Student: The target is a 3-hydroxyacyl-ACP dehydratase from Chitinophagaceae, with this sequence: MLLQNNFFAIQATHTEAQRIVASCTIDPEHAIFEGHFPKQPVVPGVCMVQMIKEILEQGIGKKLFLRAASQLKFLQLLVPQKGAIITADLSWKTDDENRYILTASLLYEEKAVMKMNAHFTEM

The starting minibinder is: DEEEIEKIIKKAKKKKEEYEDAINSNPEPTPETEKARQKLEFAKSLLRLFENIKDEELLLQLLQLYEVIIDQ

A model of the two together, with the target as the first chain:
């Protein structure tokens, strides 16, 4: 895991058959934030996608390739604060070819900061 | 790896210019210009990370995600 236990940490999960809700923290002192942005740390959008990928991989126990990301929306800037909880809400289905069709959002203080529909395949 | 990184960065810079041109040519908020604005911010964020991330494995992974996303 490239970001887990480095950039972000999972504090708790609630797992159902094809849904995961993960409570996460992001390290506001991570080196990524030195350049993004020096006056105001902001979580990069591509890091949000990677976080979701890593949470899904942990939940299903398989390494995945991102094949498509449709309806990717960044609804609010996410400013990292020590101890602040970001909630990842992931729901997926499998199709006839064992592809994972994901609907995901990241929430802060009950507001969505990002939403994504994506397709993954097993590596 | 350095060649793949440079290829994706060149693509991101080209896409950034395309989105800027589209927005400047039609500044009214339409579904097309709002989509372009989001893609522009995504490209700008990626280019900032490239300037500052030292971990090449992480950088390559993030760039590969970006490439999949932008080709949609």
């Amino acid at each position: 895991m490239l970001l887990q236990n480095n950039f972000f940490a999972i504090q708790a999960t609630h797992t159902e058959a094809q849904r995961i809700v993960a409570s996460c923290t992001i390290d506001p002192e991570h080196a990524i934030f030195e350049g993004h942005f020096p006056k105001q740390p902001v979580v990069p959008g591509v890091c949000m996608v990677q976080m979701i990928k890593e949470i899904l991989e942990q939940g299903i126990g398989k390494k995945l390739f991102l094949r498509a990301a449709s309806q990717l929306k960044f609804l609010q800037l996410l400013v990292p604060q020590k101890g602040a909880i970001i909630t990842a809400d992931l729901s997926w289905k499998t199709d006839d070819e064992n592809r994972y069709i994901l609907t995901a959002s990241l929430l802060y203080e009950e507001k969505a900061v990002m939403k994504m529909n994506a397709h993954f395949t097993e590596m | 790896d350095e060649e793949e990184i440079e290829k994706i960065i060149k693509k991101a810079k080209k896409k950034k210019e395309e989105y800027e041109d589209a927005i400047n040519s039609n500044p009214e908020p339409t579904p097309e210009t709002e989509k372009a604005r989001q893609k522009l911010e995504f490209a700008k964020s990626l280019l900032r990370l490239f300037e500052n991330i030292k971990d090449e494995e992480l950088l390559l992974q993030l760039l590969q995600l970006y490439e999949v996303i932008i080709d949609q």

Where do they meet?

Tutor: Binder helix 2 lies against the target's G35, H36, F37, P44 and F74, and binder S45 hydrogen-bonds to H36. Helix 3 covers the target's L2, L3, V46, V49, Q50 and L66, and binder Q61 hydrogen-bonds to Q50. Every structure and outcome here is computed rather than measured.

Student: What happens with binder replacements L49F+Y66L?

Tutor: The modelled interface deteriorates. In helix 2, F49 keeps leucine's contacts with target H36 and P44 and adds I32, but binder S45 loses its hydrogen bond and R48 leaves target F37. The ring may displace its neighbors. Binder position 66 only grazes target V46 either way.

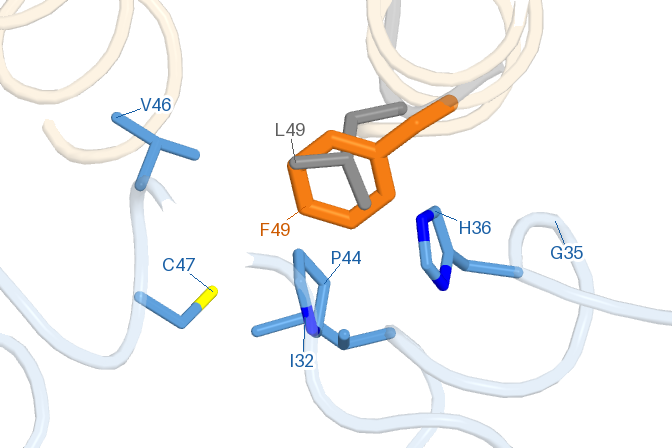
L49F near target I32, H36 and P44, with the old side chain gray, the new one orange and target residues blue. These views use one predicted model apiece and draw its polar contacts as dashes; only those that persist from model to model count as bonds in the text.

Student: And L49W+L65M?

Tutor: A large predicted loss, with no reliable placement of the binder. L49 sat against target H36 and P44, and helix 3's L65 against V46, V49, Q50 and L66. Tryptophan may be too bulky, though methionine could also contribute.

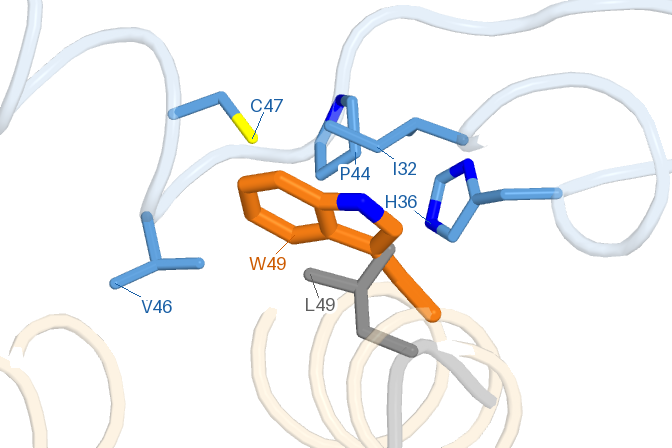
L49W laid onto the earlier design's pose, near target I32, H36 and P44.

Student: How about Q38M+R48W, both in helix 2?

Tutor: Predicted affinity falls sharply, and the binding position becomes uncertain. Q38 only skimmed the target around F74, whereas R48 lay on F37 and hydrogen-bonded to G35's backbone. Tryptophan's rigid ring may be unable to reproduce that reach.

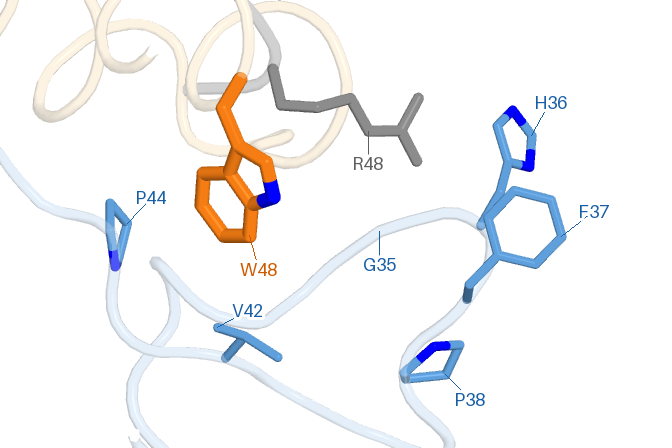
R48W near target G35, H36 and F37.

Student: What does F42Y+L65Y do?

Tutor: It is predicted to bind far more weakly, without a dependable pose. Helix 2's F42 rested on target G45, V46 and F74, and L65 on the patch around V49. Both replacements bring hydroxyls to largely nonpolar surfaces, and Y65 adds bulk, so either could be unwelcome.

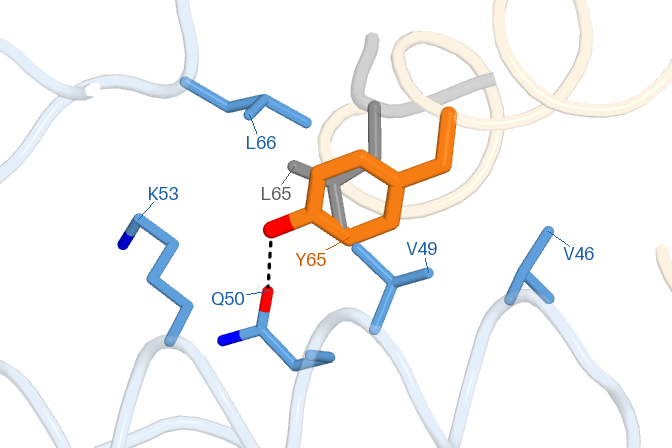
L65Y near target V46, V49, Q50 and L66.

Student: And R48W+E57Y?

Tutor: The modelled interface deteriorates badly, leaving no trustworthy arrangement. Besides R48's contacts, this puts at stake helix 3's E57, which touched target L2. R48W is common to two large losses, which makes it suspect, though it never appears alone.

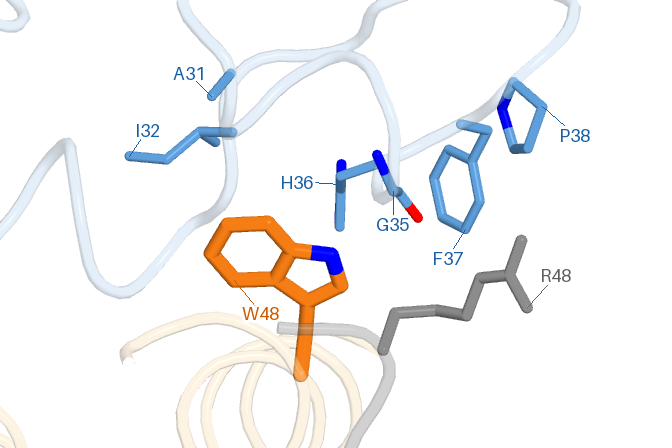
R48W near target G35, F37 and P38.

Student: What about L49D+Q61S?

Tutor: Predicted affinity drops steeply, and no convincing complex forms. Aspartate would put a charge where leucine covered target H36 and P44. Serine is probably too short to keep Q61's hydrogen bond to target Q50 or its contact with L2.

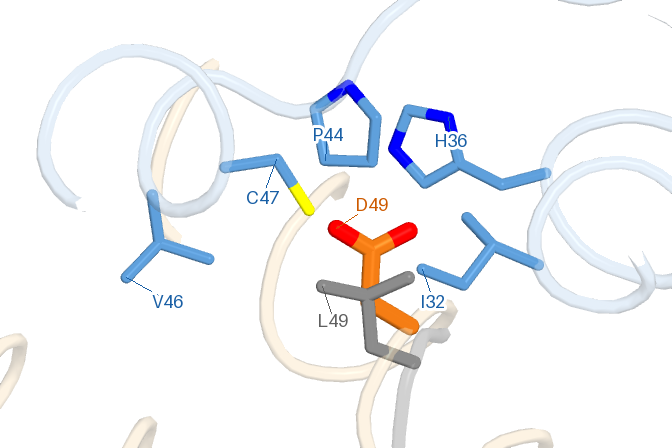
L49D laid onto the earlier design's pose, near target H36 and P44.

Student: How does N52T+L65I fare?

Tutor: It is a predicted gain and becomes the best design so far. At the end of helix 2, T52 keeps asparagine's contact with target G35 and adds I32, plausibly through its methyl group. I65 touches the same four residues as leucine. Binder L62 gains target C47, while binder V68 and I69 lose R67 and V49, respectively. Neither replacement can take sole credit.

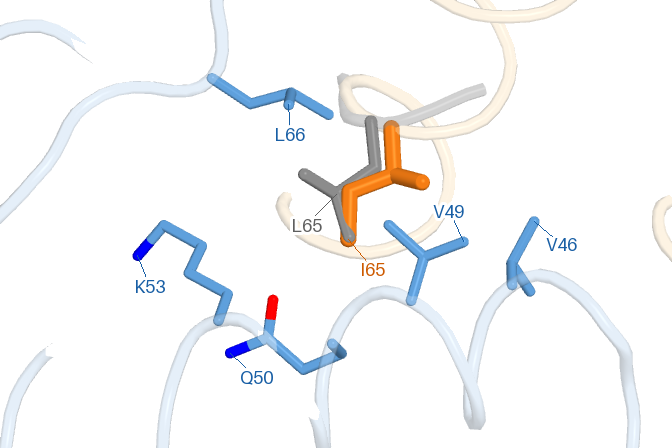
L65I near target V46, V49, Q50 and L66.

Student: Starting from that, L49I+L62I?

Tutor: A large predicted loss, with the pose left unresolved. L49 touched target H36 and P44, and helix 3's L62 touched V46, C47 and Q50. Isoleucine is just as hydrophobic but branches nearer the backbone, so shape may matter at one or both sites.

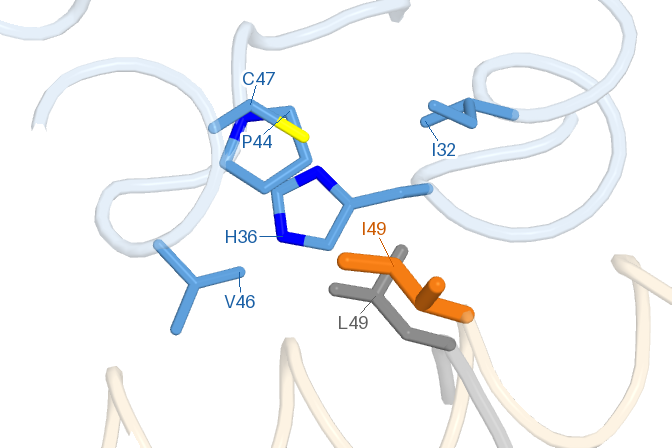
L49I near target H36, P44 and V46.

Student: And A22I+V68I?

Tutor: The modelled interface improves, making this the best design so far. Position 22, in helix 1, has no consistent target contact before or after. In helix 3, I68 touches target L66 and A68, as valine did. The contacts don't explain the gain; fuller packing or a steadier binder fold is possible.

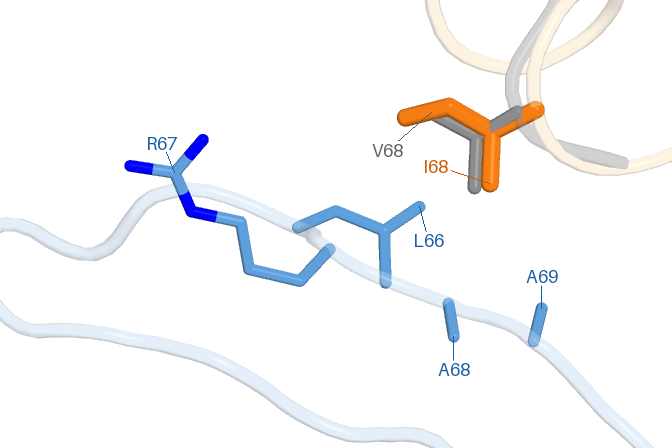
V68I near target L66, R67 and A68.

Student: What comes of L58M+L62M, both in helix 3?

Tutor: Predicted affinity falls. M58 still touches target L3, and M62 still touches V46, C47 and Q50, but binder I65 loses target L66. Flexible methionines may hold the helix less precisely than leucines.

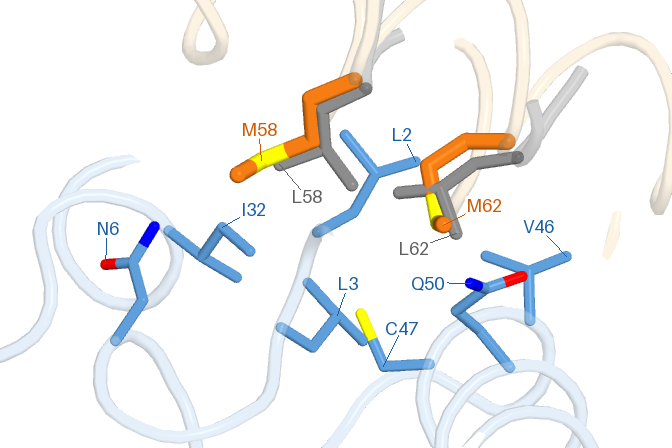
L62M and L58M near target L3, V46, C47 and Q50.

Student: And F42W+L62R?

Tutor: This candidate is predicted to bind much more weakly and has no settled pose. Tryptophan enlarges the ring that lay on target G45, V46 and F74. Arginine brings charge to L62's place beside V46 and C47, where burying it would probably be costly.

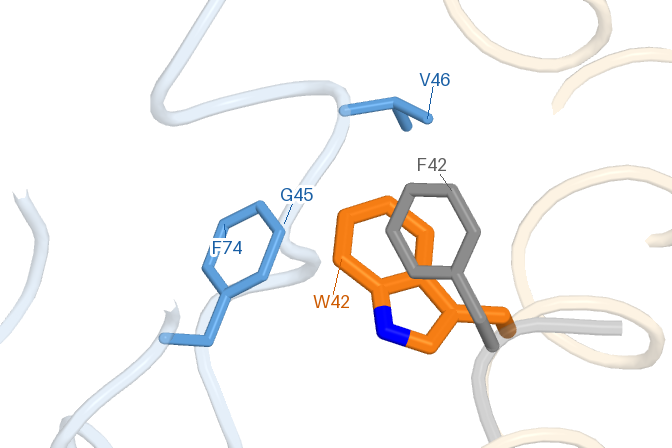
F42W near target G45, V46 and F74.

Student: What about L58I+I65Y?

Tutor: Another large predicted loss, with no credible placement. L58 met target L3, and I65 the patch around V49. Both candidates with tyrosine at 65 lose their pose, suggesting limited room, although each carries a second replacement.

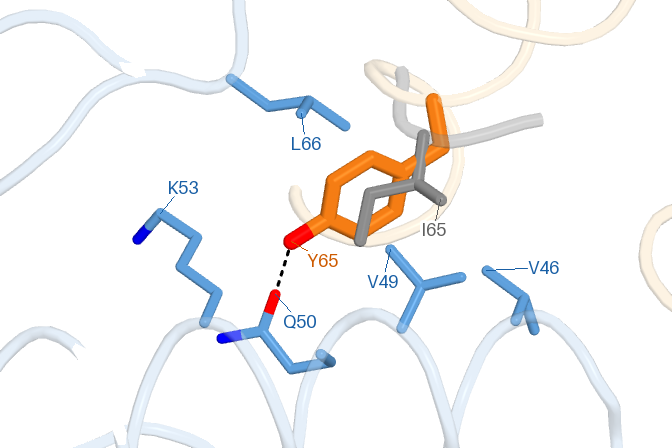
I65Y near target V46, V49, Q50 and L66.

Student: How does R48G+L49M turn out?

Tutor: The modelled interface deteriorates greatly. G48 gives up target F37 and merely brushes G35; glycine may also loosen the helix. M49 keeps P44 but trades H36 for I32 and V46. Binder T52 leaves I32, gaining target E34 and a hydrogen bond to A31's backbone, which evidently doesn't compensate.

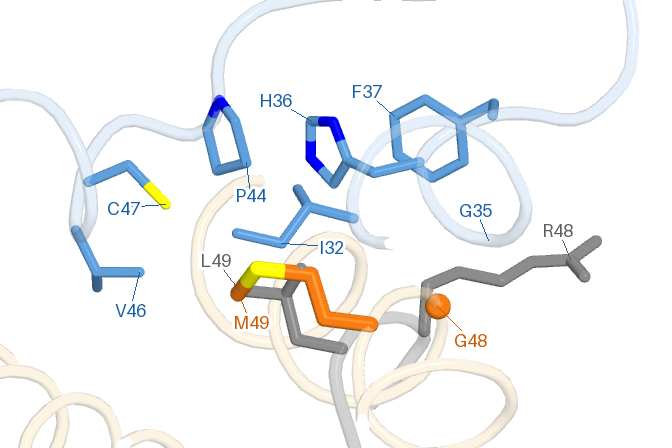
L49M and R48G near target I32, H36, F37 and P44.

Student: And L49I+I53E?

Tutor: Predicted affinity falls. I49 keeps target P44 but exchanges H36 for I32. In the binder's loop, I53 lay on I32, whereas charged E53 hardly reaches it. Binder R48 gains target G35 and H36, and T52 hydrogen-bonds to A31's backbone, but T52 loses I32 and G35, and L62 loses C47. A pose survives with I49 here, hinting that L62I contributed to the earlier collapse.

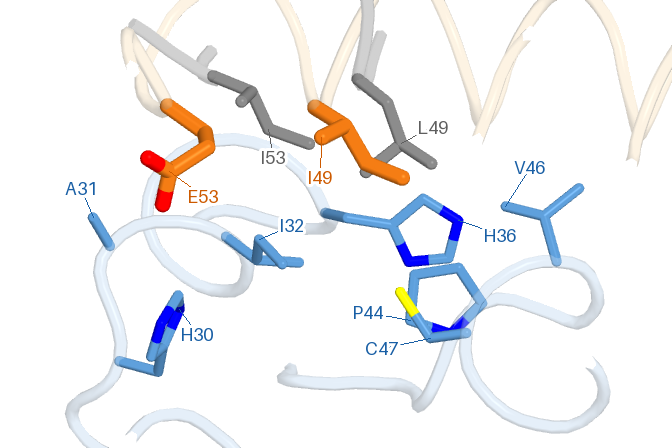
L49I and I53E near target A31, I32, H36 and P44.

Student: What does E57Y+L58G give?

Tutor: A steep predicted loss, with no reliable complex. These residues covered target L2 and L3. Glycine removes the side chain that met L3 and may destabilize helix 3, while tyrosine's share is unclear.

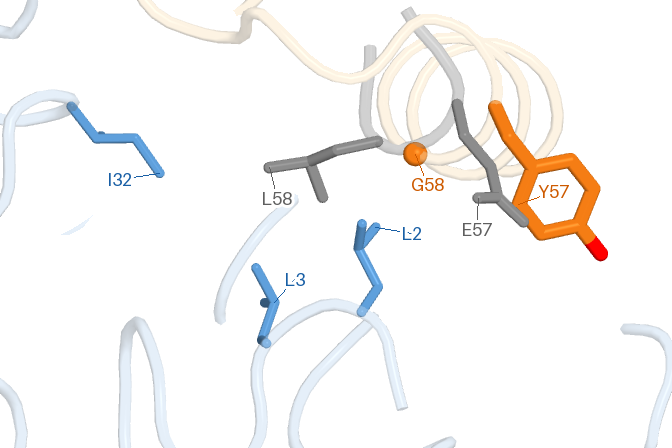
L58G and E57Y near target L2 and L3.

Student: And E41F+F42E, in helix 2?

Tutor: Predicted affinity rises, and this is now the best design so far. E41 had no lasting contact, but F41 reaches target F37 and L77. E42 keeps F74 while giving up phenylalanine's contacts with G45 and V46. The ring effectively moves one position, to a hydrophobic patch that may suit it better.

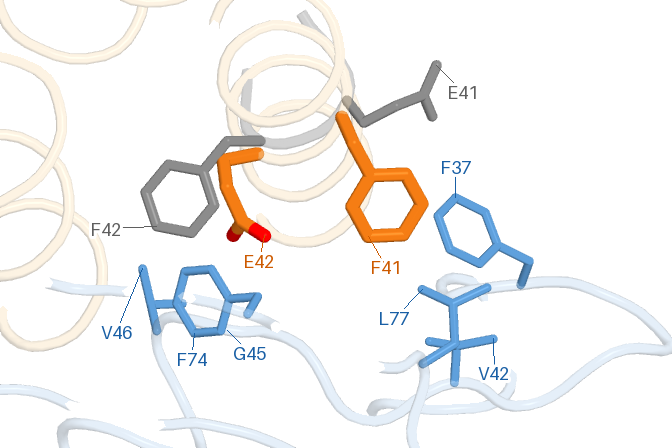
F42E and E41F near target F37, V46, F74 and L77.

Student: What about F41V+E57M on that design?

Tutor: It is predicted to bind more weakly. V41 loses target F37 and L77, presumably being too short, and M57 only grazes L2, which glutamate lay against. Binder E42 gains a hydrogen bond to target G45's backbone and L49 gains I32, without making up the difference. That supports a role for F41, though it doesn't isolate it.

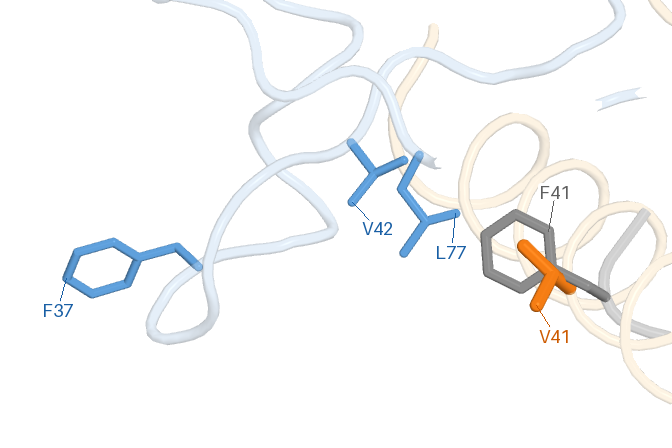
F41V near target F37, V42 and L77.

Student: Which design is best overall?

Tutor: The one carrying A22I+E41F+F42E+N52T+L65I+V68I. Its modelled interface is confident, and it is predicted to bind far more tightly than the start: DEEEIEKIIKKAKKKKEEYEDIINSNPEPTPETEKARQKLFEAKSLLRLFETIKDEELLLQLLQIYEIIIDQ

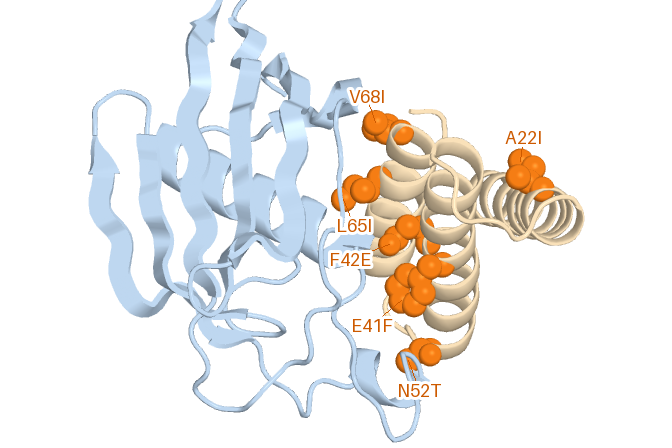
The final complex, with the target pale blue, the binder pale orange and side chains that differ from the start as orange spheres.

Student: So what does this target want from a binder?

Tutor: The predictions favor closely fitted hydrophobic side chains alongside a few polar contacts. On helix 2, that means phenylalanine at 41 against target F37 and L77, paired with glutamate at 42 beside F74. It also means S45 hydrogen-bonding to H36, R48 on F37, leucine at 49 on H36 and P44, and T52 and the loop's I53 on I32.

On helix 3, they favor E57 beside target L2, leucines at 58 and 62 against L3 and V46, and Q61 hydrogen-bonding to Q50. Isoleucines suit 65, on V49, and 68, on L66 and A68.

They disfavor tryptophan at 48, aromatics at 49 or 65, charge at 49, 53 or 62, and glycine at 48 or 58. Even conservative replacements at 49, 58 and 62 accompany predicted losses. Because every replacement comes in a pair, each single-position preference remains an inference.